Mutating a nanobody against an Inhella DUF2939 protein

The starting design is a nanobody (VHH) whose three CDR loops sit against strands of a DUF2939 domain-containing protein from Inhella.

Target: MKPQPSLTFQRHWRWLYFGLGLLALPLLGWVFSGPHRADVTVVAKPWRRLVEIERRVLEMQSDWCDRLPAEAQGVERQMREDPSGQRGLAEYCRFRAPEWRRRRFAVADGEAPVPPFWPALELQNPGSPEGERAGRRLAEQELLLRAEDGREWTCRLSVADWQRLALGQQLRLQVDRFGVADCASFLAR

Starting design: QVQLQESGGGLVQAGDSLRLSCAASGRFVEYYGMGWFRQAPGKEREFVAGIDDEGIITHYADFVKGRFTISRDNVKNTVYLQMNSLKPEDTAVYYCAATVNSDYLGKRSYYLYWGQGTQVTVSS

Predicted starting complex, target first:
Amino acid sequence: MKPQPSLTFQRHWRWLYFGLGLLALPLLGWVFSGPHRADVTVVAKPWRRLVEIERRVLEMQSDWCDRLPAEAQGVERQMREDPSGQRGLAEYCRFRAPEWRRRRFAVADGEAPVPPFWPALELQNPGSPEGERAGRRLAEQELLLRAEDGREWTCRLSVADWQRLALGQQLRLQVDRFGVADCASFLAR
Amino acid sequence: QVQLQESGGGLVQAGDSLRLSCAASGRFVEYYGMGWFRQAPGKEREFVAGIDDEGIITHYADFVKGRFTISRDNVKNTVYLQMNSLKPEDTAVYYCAATVNSDYLGKRSYYLYWGQGTQVTVSS
Repeated sequence: MKPQPSLTFQRHWRWLYFGLGLLALPLLGWVFSGPHRADVTVVAKPWRRLVEIERRVLEMQSDWCDRLPAEAQGVERQMREDPSGQRGLAEYCRFRAPEWRRRRFAVADGEAPVPPFWPALELQNPGSPEGERAGRRLAEQELLLRAEDGREWTCRLSVADWQRLALGQQLRLQVDRFGVADCASFLAR
Repeated sequence: QVQLQESGGGLVQAGDSLRLSCAASGRFVEYYGMGWFRQAPGKEREFVAGIDDEGIITHYADFVKGRFTISRDNVKNTVYLQMNSLKPEDTAVYYCAATVNSDYLGKRSYYLYWGQGTQVTVSS
């Protein structure tokens, strides 16, 4: 009596290979749907420059009364025990004092061939306590890219990369399966 | 390069409510204060309501008298004007606008960008 090798074992082994193959199909579909190239033209090169403009605004604050700023207004005093133990029982103050806040901004907008420039600020009473000061500066420059089929993309670039590219220039843009552009794909290395 | 598009206008009866929307797009749109203005035929464009860039500070024209509420959704970059208890004198084209100066929400000269307007008509 010679036992045959289990056909069920060989059949399971083949089904394991088929199962692994079926699990690989979504991974292969993922690979085949990878990025593709689109031939695009630079149709615009817009840019924007923004400068925050701050002024002092009265805000409610509190501190130990021996630390009151000179500009404190509406001071209310109360006795408190210092939780650190360093002062003992001392006067604690609630007051209003100026803090710098962005209340407005200056903006300059443009497109190539007009080069980017910072807006005129026209600060009111600069250097005075009631005056304005320049705050944070923000800069953006973009390419608008259009394919022959009418699809468009916007790429935000560094000033250096943006300046090297021209209106009307043709580029090859990598685009993923979701239509999202790789804005580095046309940049020189 | 802020672009503004109003929607939600229409014909309603006196006492009705209407909600206007303004979709804002462009770079740094979150920095702008926003306002609603209106213009009736033969009249100058007048301020209705304004809201600062953070959506915290609001300002209303005196004729609003608590009937309108301005709000904004900074995730959607959309500004709303909820108009309640509408009157025939509220009939106008309503314009959305963006300002660089949130300290003076009622000052028309600080509004740099304007929508094309949406008609609101209130019948008696």

Numbering is sequential along each chain and follows no antibody scheme. The binder's CDR1 lies over target R48, L50 and L138, CDR2 forms a salt bridge to target R102, and CDR3 makes backbone hydrogen bonds with target R103 and F105. Every structure and outcome here is computed, with nothing measured in a lab.

Problem: Does the F28W variant gain or lose affinity for the target?

Solution: It gains predicted affinity and becomes the current lead. In CDR1, tryptophan keeps phenylalanine's contacts with target R48, L50, L138 and E140 and adds R49 and A139. The larger ring probably covers these strands more fully.

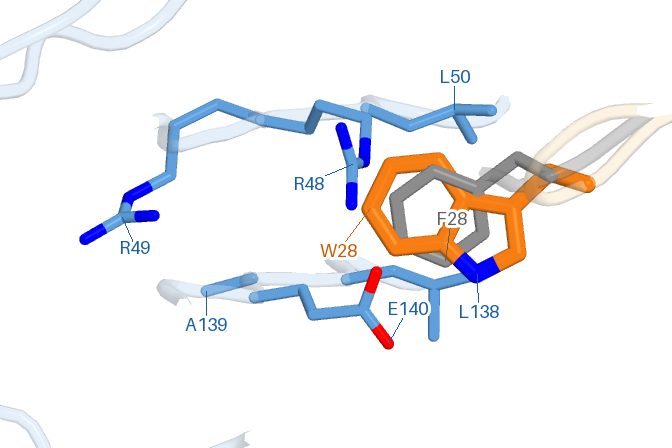
F28W, with the old side chain gray, the new one orange, and target residues including R48, L50 and E140 blue. Only one of the repeated predictions is pictured each time, with dashes for its possible hydrogen bonds; the text goes by what most predictions agree on, which may be fewer bonds.

Problem: Any binding penalty from V100F?

Solution: Yes, a large predicted penalty. The CDR3 valine rests against target F105 and shares a backbone hydrogen bond with it. The variant has no reliable pose, so the cause is uncertain, though the loop as it now sits may lack room for a ring.

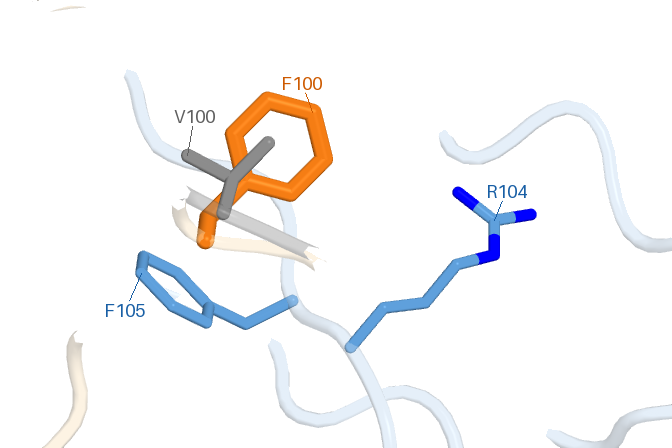
V100F overlaid on the earlier design's pose, by target R104 and F105.

Problem: True or false: with S102R, the binder no longer binds as well as the current lead.

Solution: True, it is predicted to bind far less well. The CDR3 serine pairs its backbone with target R103, while the variant cannot be placed with confidence. Repulsion from this arginine-rich stretch of the target is a plausible cause.

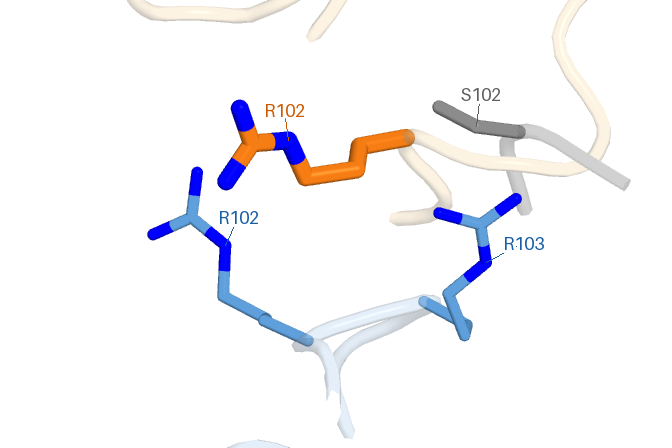
Binder mutation S102R beside target R102 and R103.

Problem: Does Y31S cost us anything in binding?

Solution: Yes, much of the predicted binding is lost. The CDR1 tyrosine touches target L50, E52, R102, F105 and L138, with hydrogen bonds to E52 and R102. Serine is presumably too small to span that patch, and no dependable pose emerges.

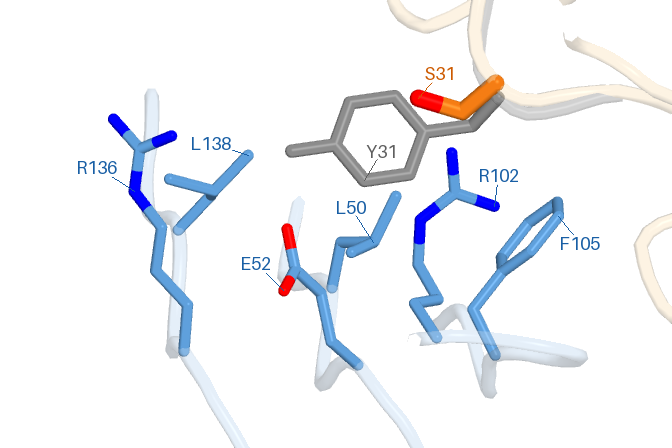
Y31S overlaid on the earlier design's pose, among target L50, E52, F105 and L138.

Problem: Does V100M push affinity up or down?

Solution: Sharply down, in the prediction. Valine's contacts with target F105 give way to an uncertain placement. Methionine is flexible yet fares like phenylalanine, suggesting that this version of CDR3 tolerates extra bulk poorly here.

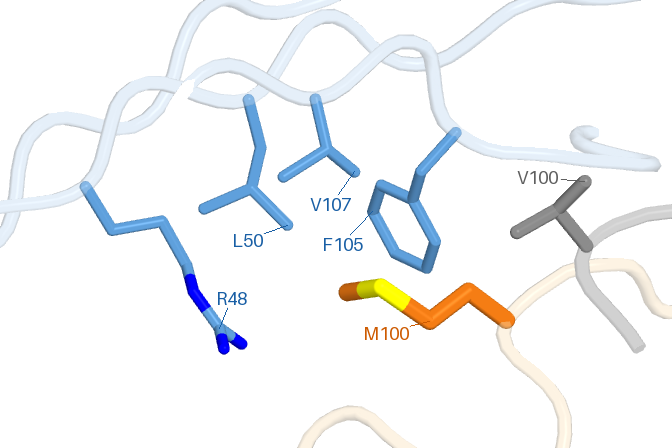
V100M with target R48, L50, F105 and V107.

Problem: Would Y113Q help or hurt the interaction?

Solution: It is predicted to hurt badly, leaving no trustworthy pose. The CDR3 tyrosine only grazes target D109, so its contacts do not explain the loss.

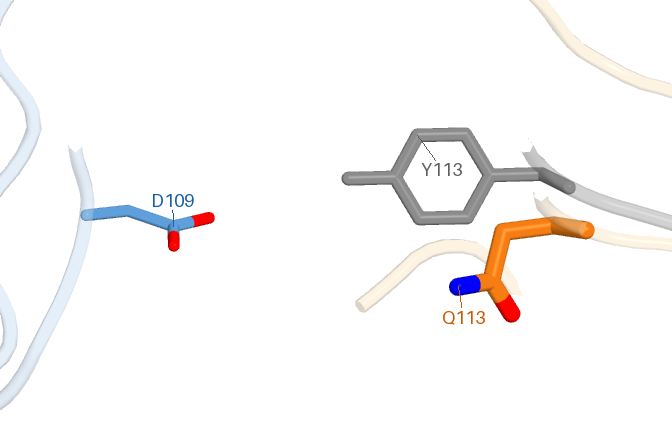
Y113Q near target D109.

Problem: Does the S102F variant gain or lose affinity?

Solution: It gains predicted affinity, making F28W/S102F the current lead. Phenylalanine keeps serine's backbone bond to target R103 and adds packing against target R102, R103 and F105. A neutral ring can lie along arginines without repelling them, which may explain the gain.

The pose also shifts. Binder R27 leaves target R48 and E140 for P46 and a salt bridge with E111, while binder W28 reaches target W47.

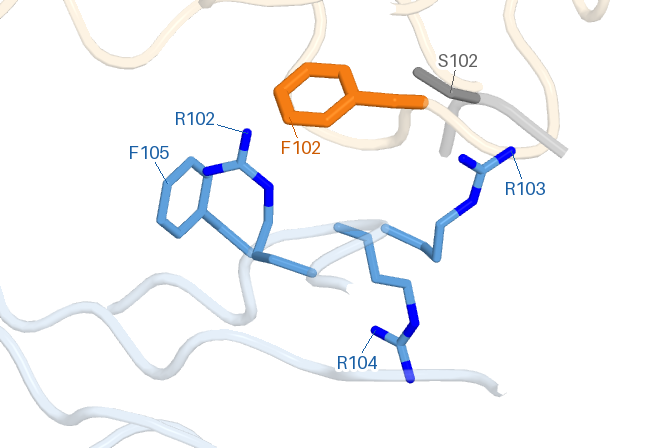
S102F with target R102, R103, R104 and F105.

Problem: Any binding penalty from R27Y?

Solution: Yes, a penalty is predicted. Either CDR1 residue touches target P46, but tyrosine gives up the salt bridge to target E111, and binder Y31 loses its packing against target E140. Both losses could contribute.

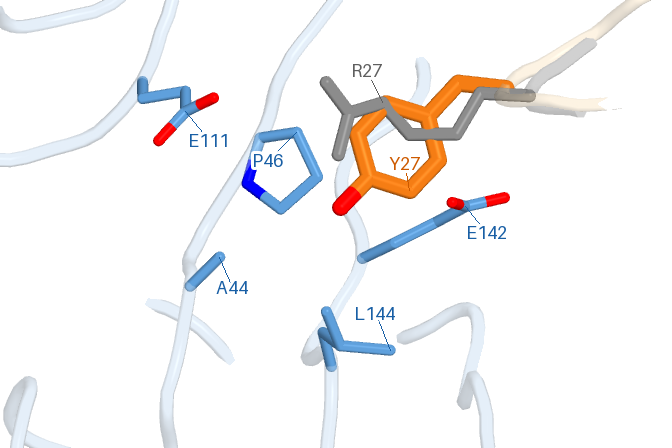
R27Y near target P46, E111 and E142.

Problem: True or false: with Y32T, the binder no longer binds as well as the current lead.

Solution: True, modelled binding is far weaker. The CDR1 tyrosine leans on target R48 and hydrogen bonds to it. Threonine makes no lasting target contact, probably because its hydroxyl cannot reach as far.

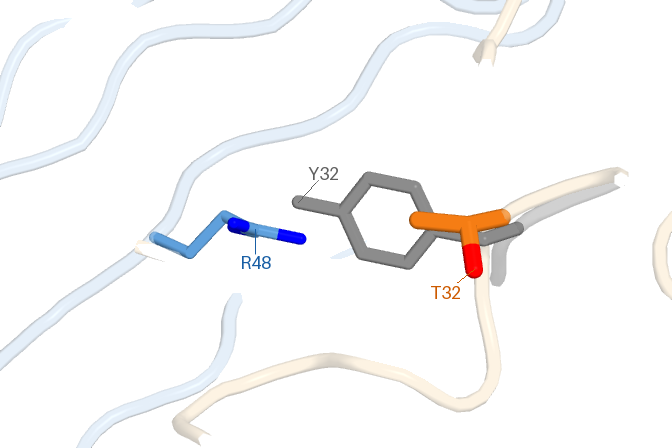
Y32T beside target R48.

Problem: Does D53E cost us anything in binding?

Solution: Yes, the computed cost is heavy. The CDR2 aspartate forms a salt bridge with target R102, whereas the glutamate variant finds no convincing pose. Since the charge is unchanged, side-chain length seems to matter.

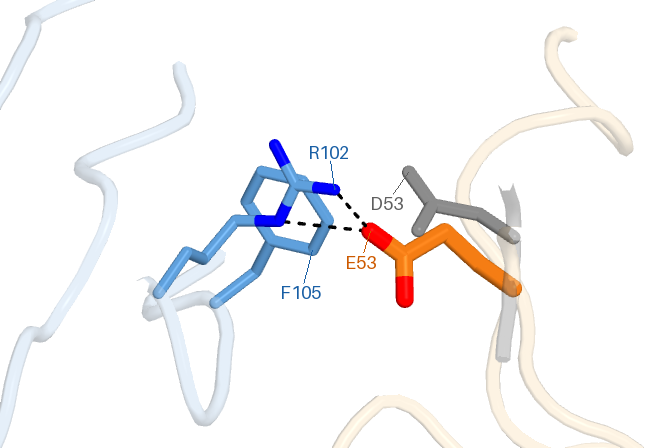
D53E with target R102 and F105.

Problem: Which way does D103K push affinity, up or down?

Solution: Far down, as modelled. The CDR3 aspartate forms salt bridges with target R55 and R103, although it also lies near target E132. With lysine the placement is unreliable, likely because a positive charge now faces those arginines.

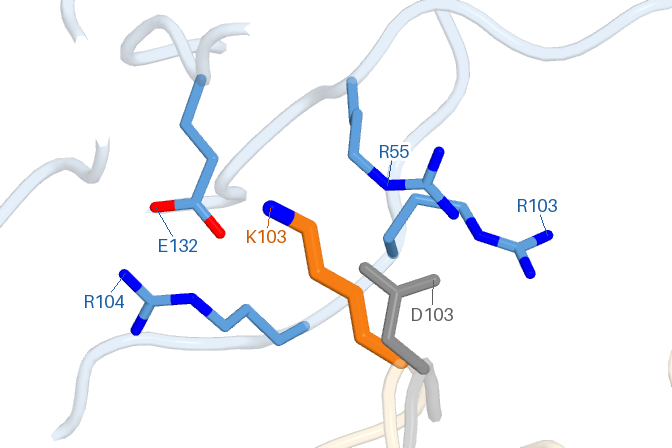
D103K overlaid on the earlier design's pose, near target R55, R103 and E132.

Problem: Would I57K help or hurt the interaction?

Solution: It is expected to hurt greatly. In CDR2, isoleucine's packing against target R103 is replaced by a positive charge close to that arginine, which suggests repulsion. Binder Y31 also stops packing against target E140.

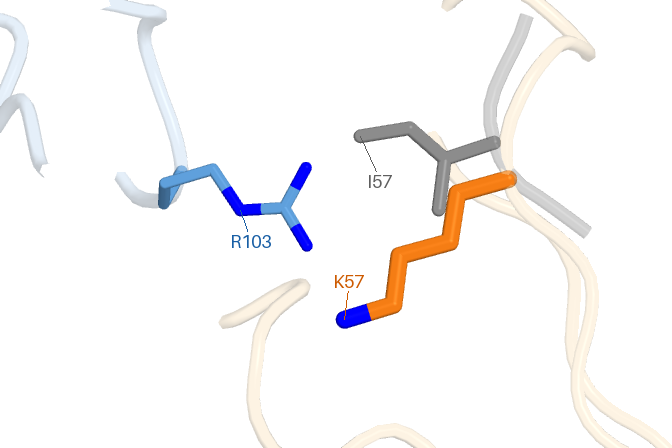
I57K beside target R103.

Problem: Does the W28G variant gain or lose affinity?

Solution: It loses a great deal of predicted affinity. The CDR1 tryptophan now covers target P46, W47, R48, E140 and E142 and hydrogen bonds to E142. The variant has no settled pose, plausibly because glycine offers no side chain for that surface and loosens the loop.

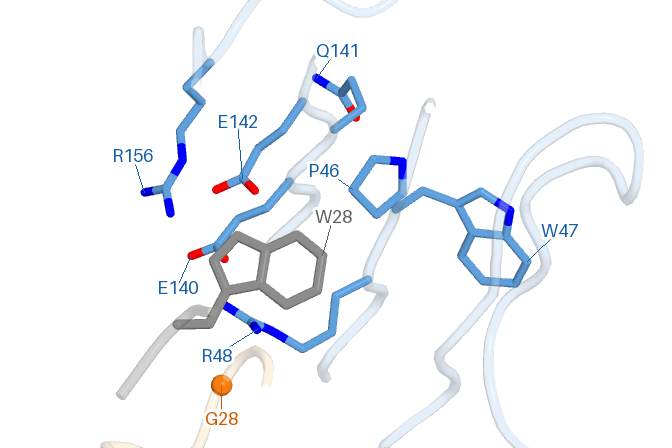
W28G among target P46, W47, R48, E140 and E142.

Problem: Any binding penalty from Y31F?

Solution: Essentially none is predicted, and no bonus either, so the current lead keeps tyrosine. Phenylalanine still meets target L50, F105 and E140, but lacks the L138 contact and the hydrogen bond to E140. Binder Q1 gains a hydrogen bond to target R48. Taken with the Y31S step, this suggests the ring matters more than the hydroxyl.

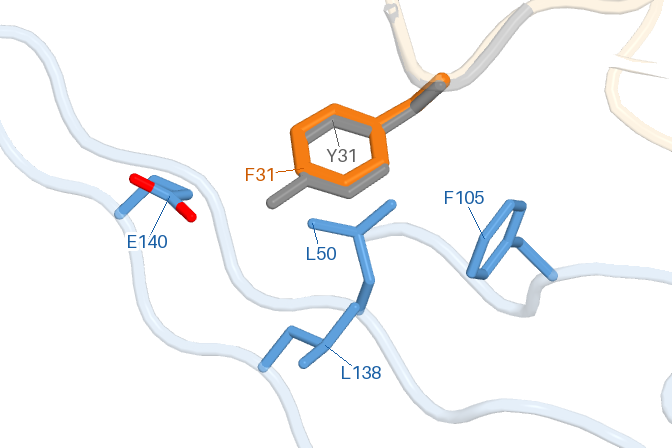
Y31F with target L50, F105, L138 and E140.

Problem: True or false: with V100F added to F28W/S102F, the binder no longer binds as well.

Solution: False; it is predicted to bind better, and becomes the current lead. Like valine, phenylalanine bonds to the backbone of target F105 and touches F105 and V107. Binder F102 gains contact with target R104, while binder E30 comes near the like-charged target E140.

The same mutation fares very poorly before S102F is present. The shifted pose may give the ring room, though the contacts alone do not establish this.

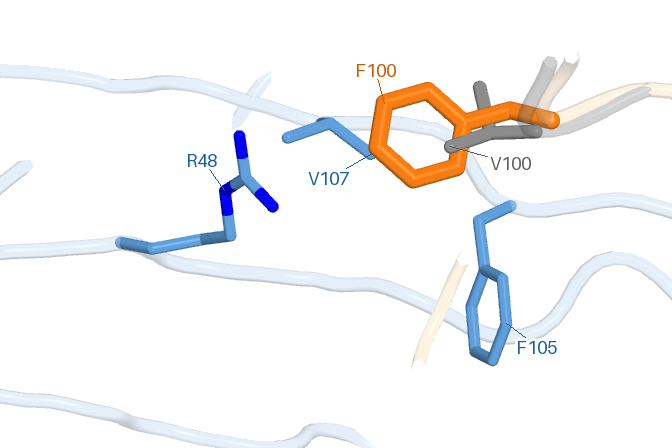
V100F with target R48, F105 and V107.

Problem: Does N101F cost us anything in binding?

Solution: Yes, a large loss is predicted. Both CDR3 side chains rest against target R104, and binder D103 is no longer close to the like-charged target E132. These contacts leave the loss unexplained.

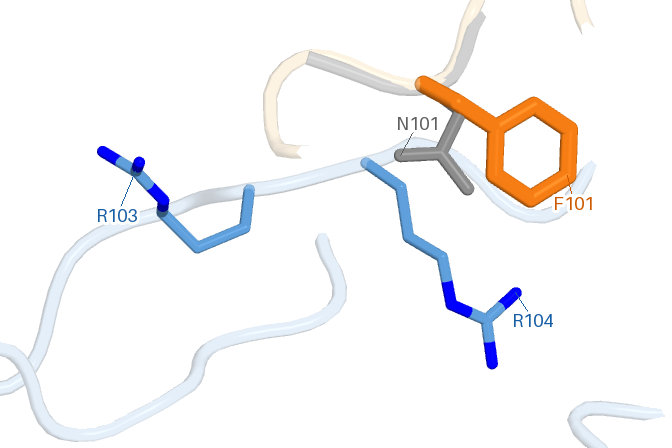
N101F beside target R103 and R104.

Problem: Does N101Y push affinity up or down?

Solution: Down, in the prediction, though less steeply than N101F. Contact with target R104 persists, but binder D103 loses its backbone bond to target R103 and its proximity to target E132. Either ring may disturb the shape of CDR3.

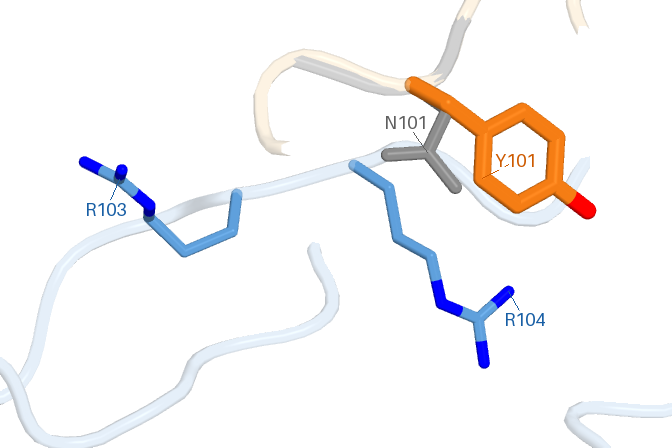
N101Y beside target R103 and R104.

The best design overall is F28W/V100F/S102F, which has a confidently modelled interface and is predicted to bind far better than the start.

Final design: QVQLQESGGGLVQAGDSLRLSCAASGRWVEYYGMGWFRQAPGKEREFVAGIDDEGIITHYADFVKGRFTISRDNVKNTVYLQMNSLKPEDTAVYYCAATFNFDYLGKRSYYLYWGQGTQVTVSS

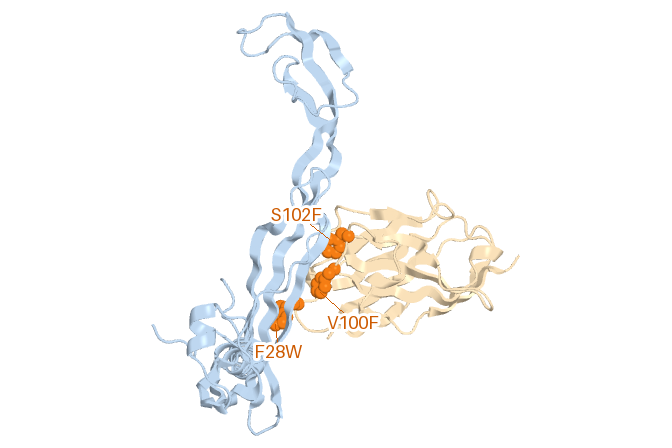
The final complex, with the target pale blue, the binder pale orange, and side chains that differ from the start as orange spheres.

The predictions favor a binder that lays aromatic rings over this target's strands. In CDR1, that means tryptophan at 28, tyrosine or phenylalanine at 31, and tyrosine at 32 to reach target R48, although arginine beats tyrosine at 27. In CDR3, it means backbone pairing with target R103 and F105, with phenylalanine at binder position 102 and, once that is present, at 100.

They also favor acidic partners for the target's arginines: binder D53, flanked by D52 and E54, at target R102, and binder D103 at target R55 and R103. On the binder, they argue against positive charge at 57, 102 or 103, small residues at 28, 31 or 32, a longer acid at 53, a ring in place of N101, and glutamine in place of Y113.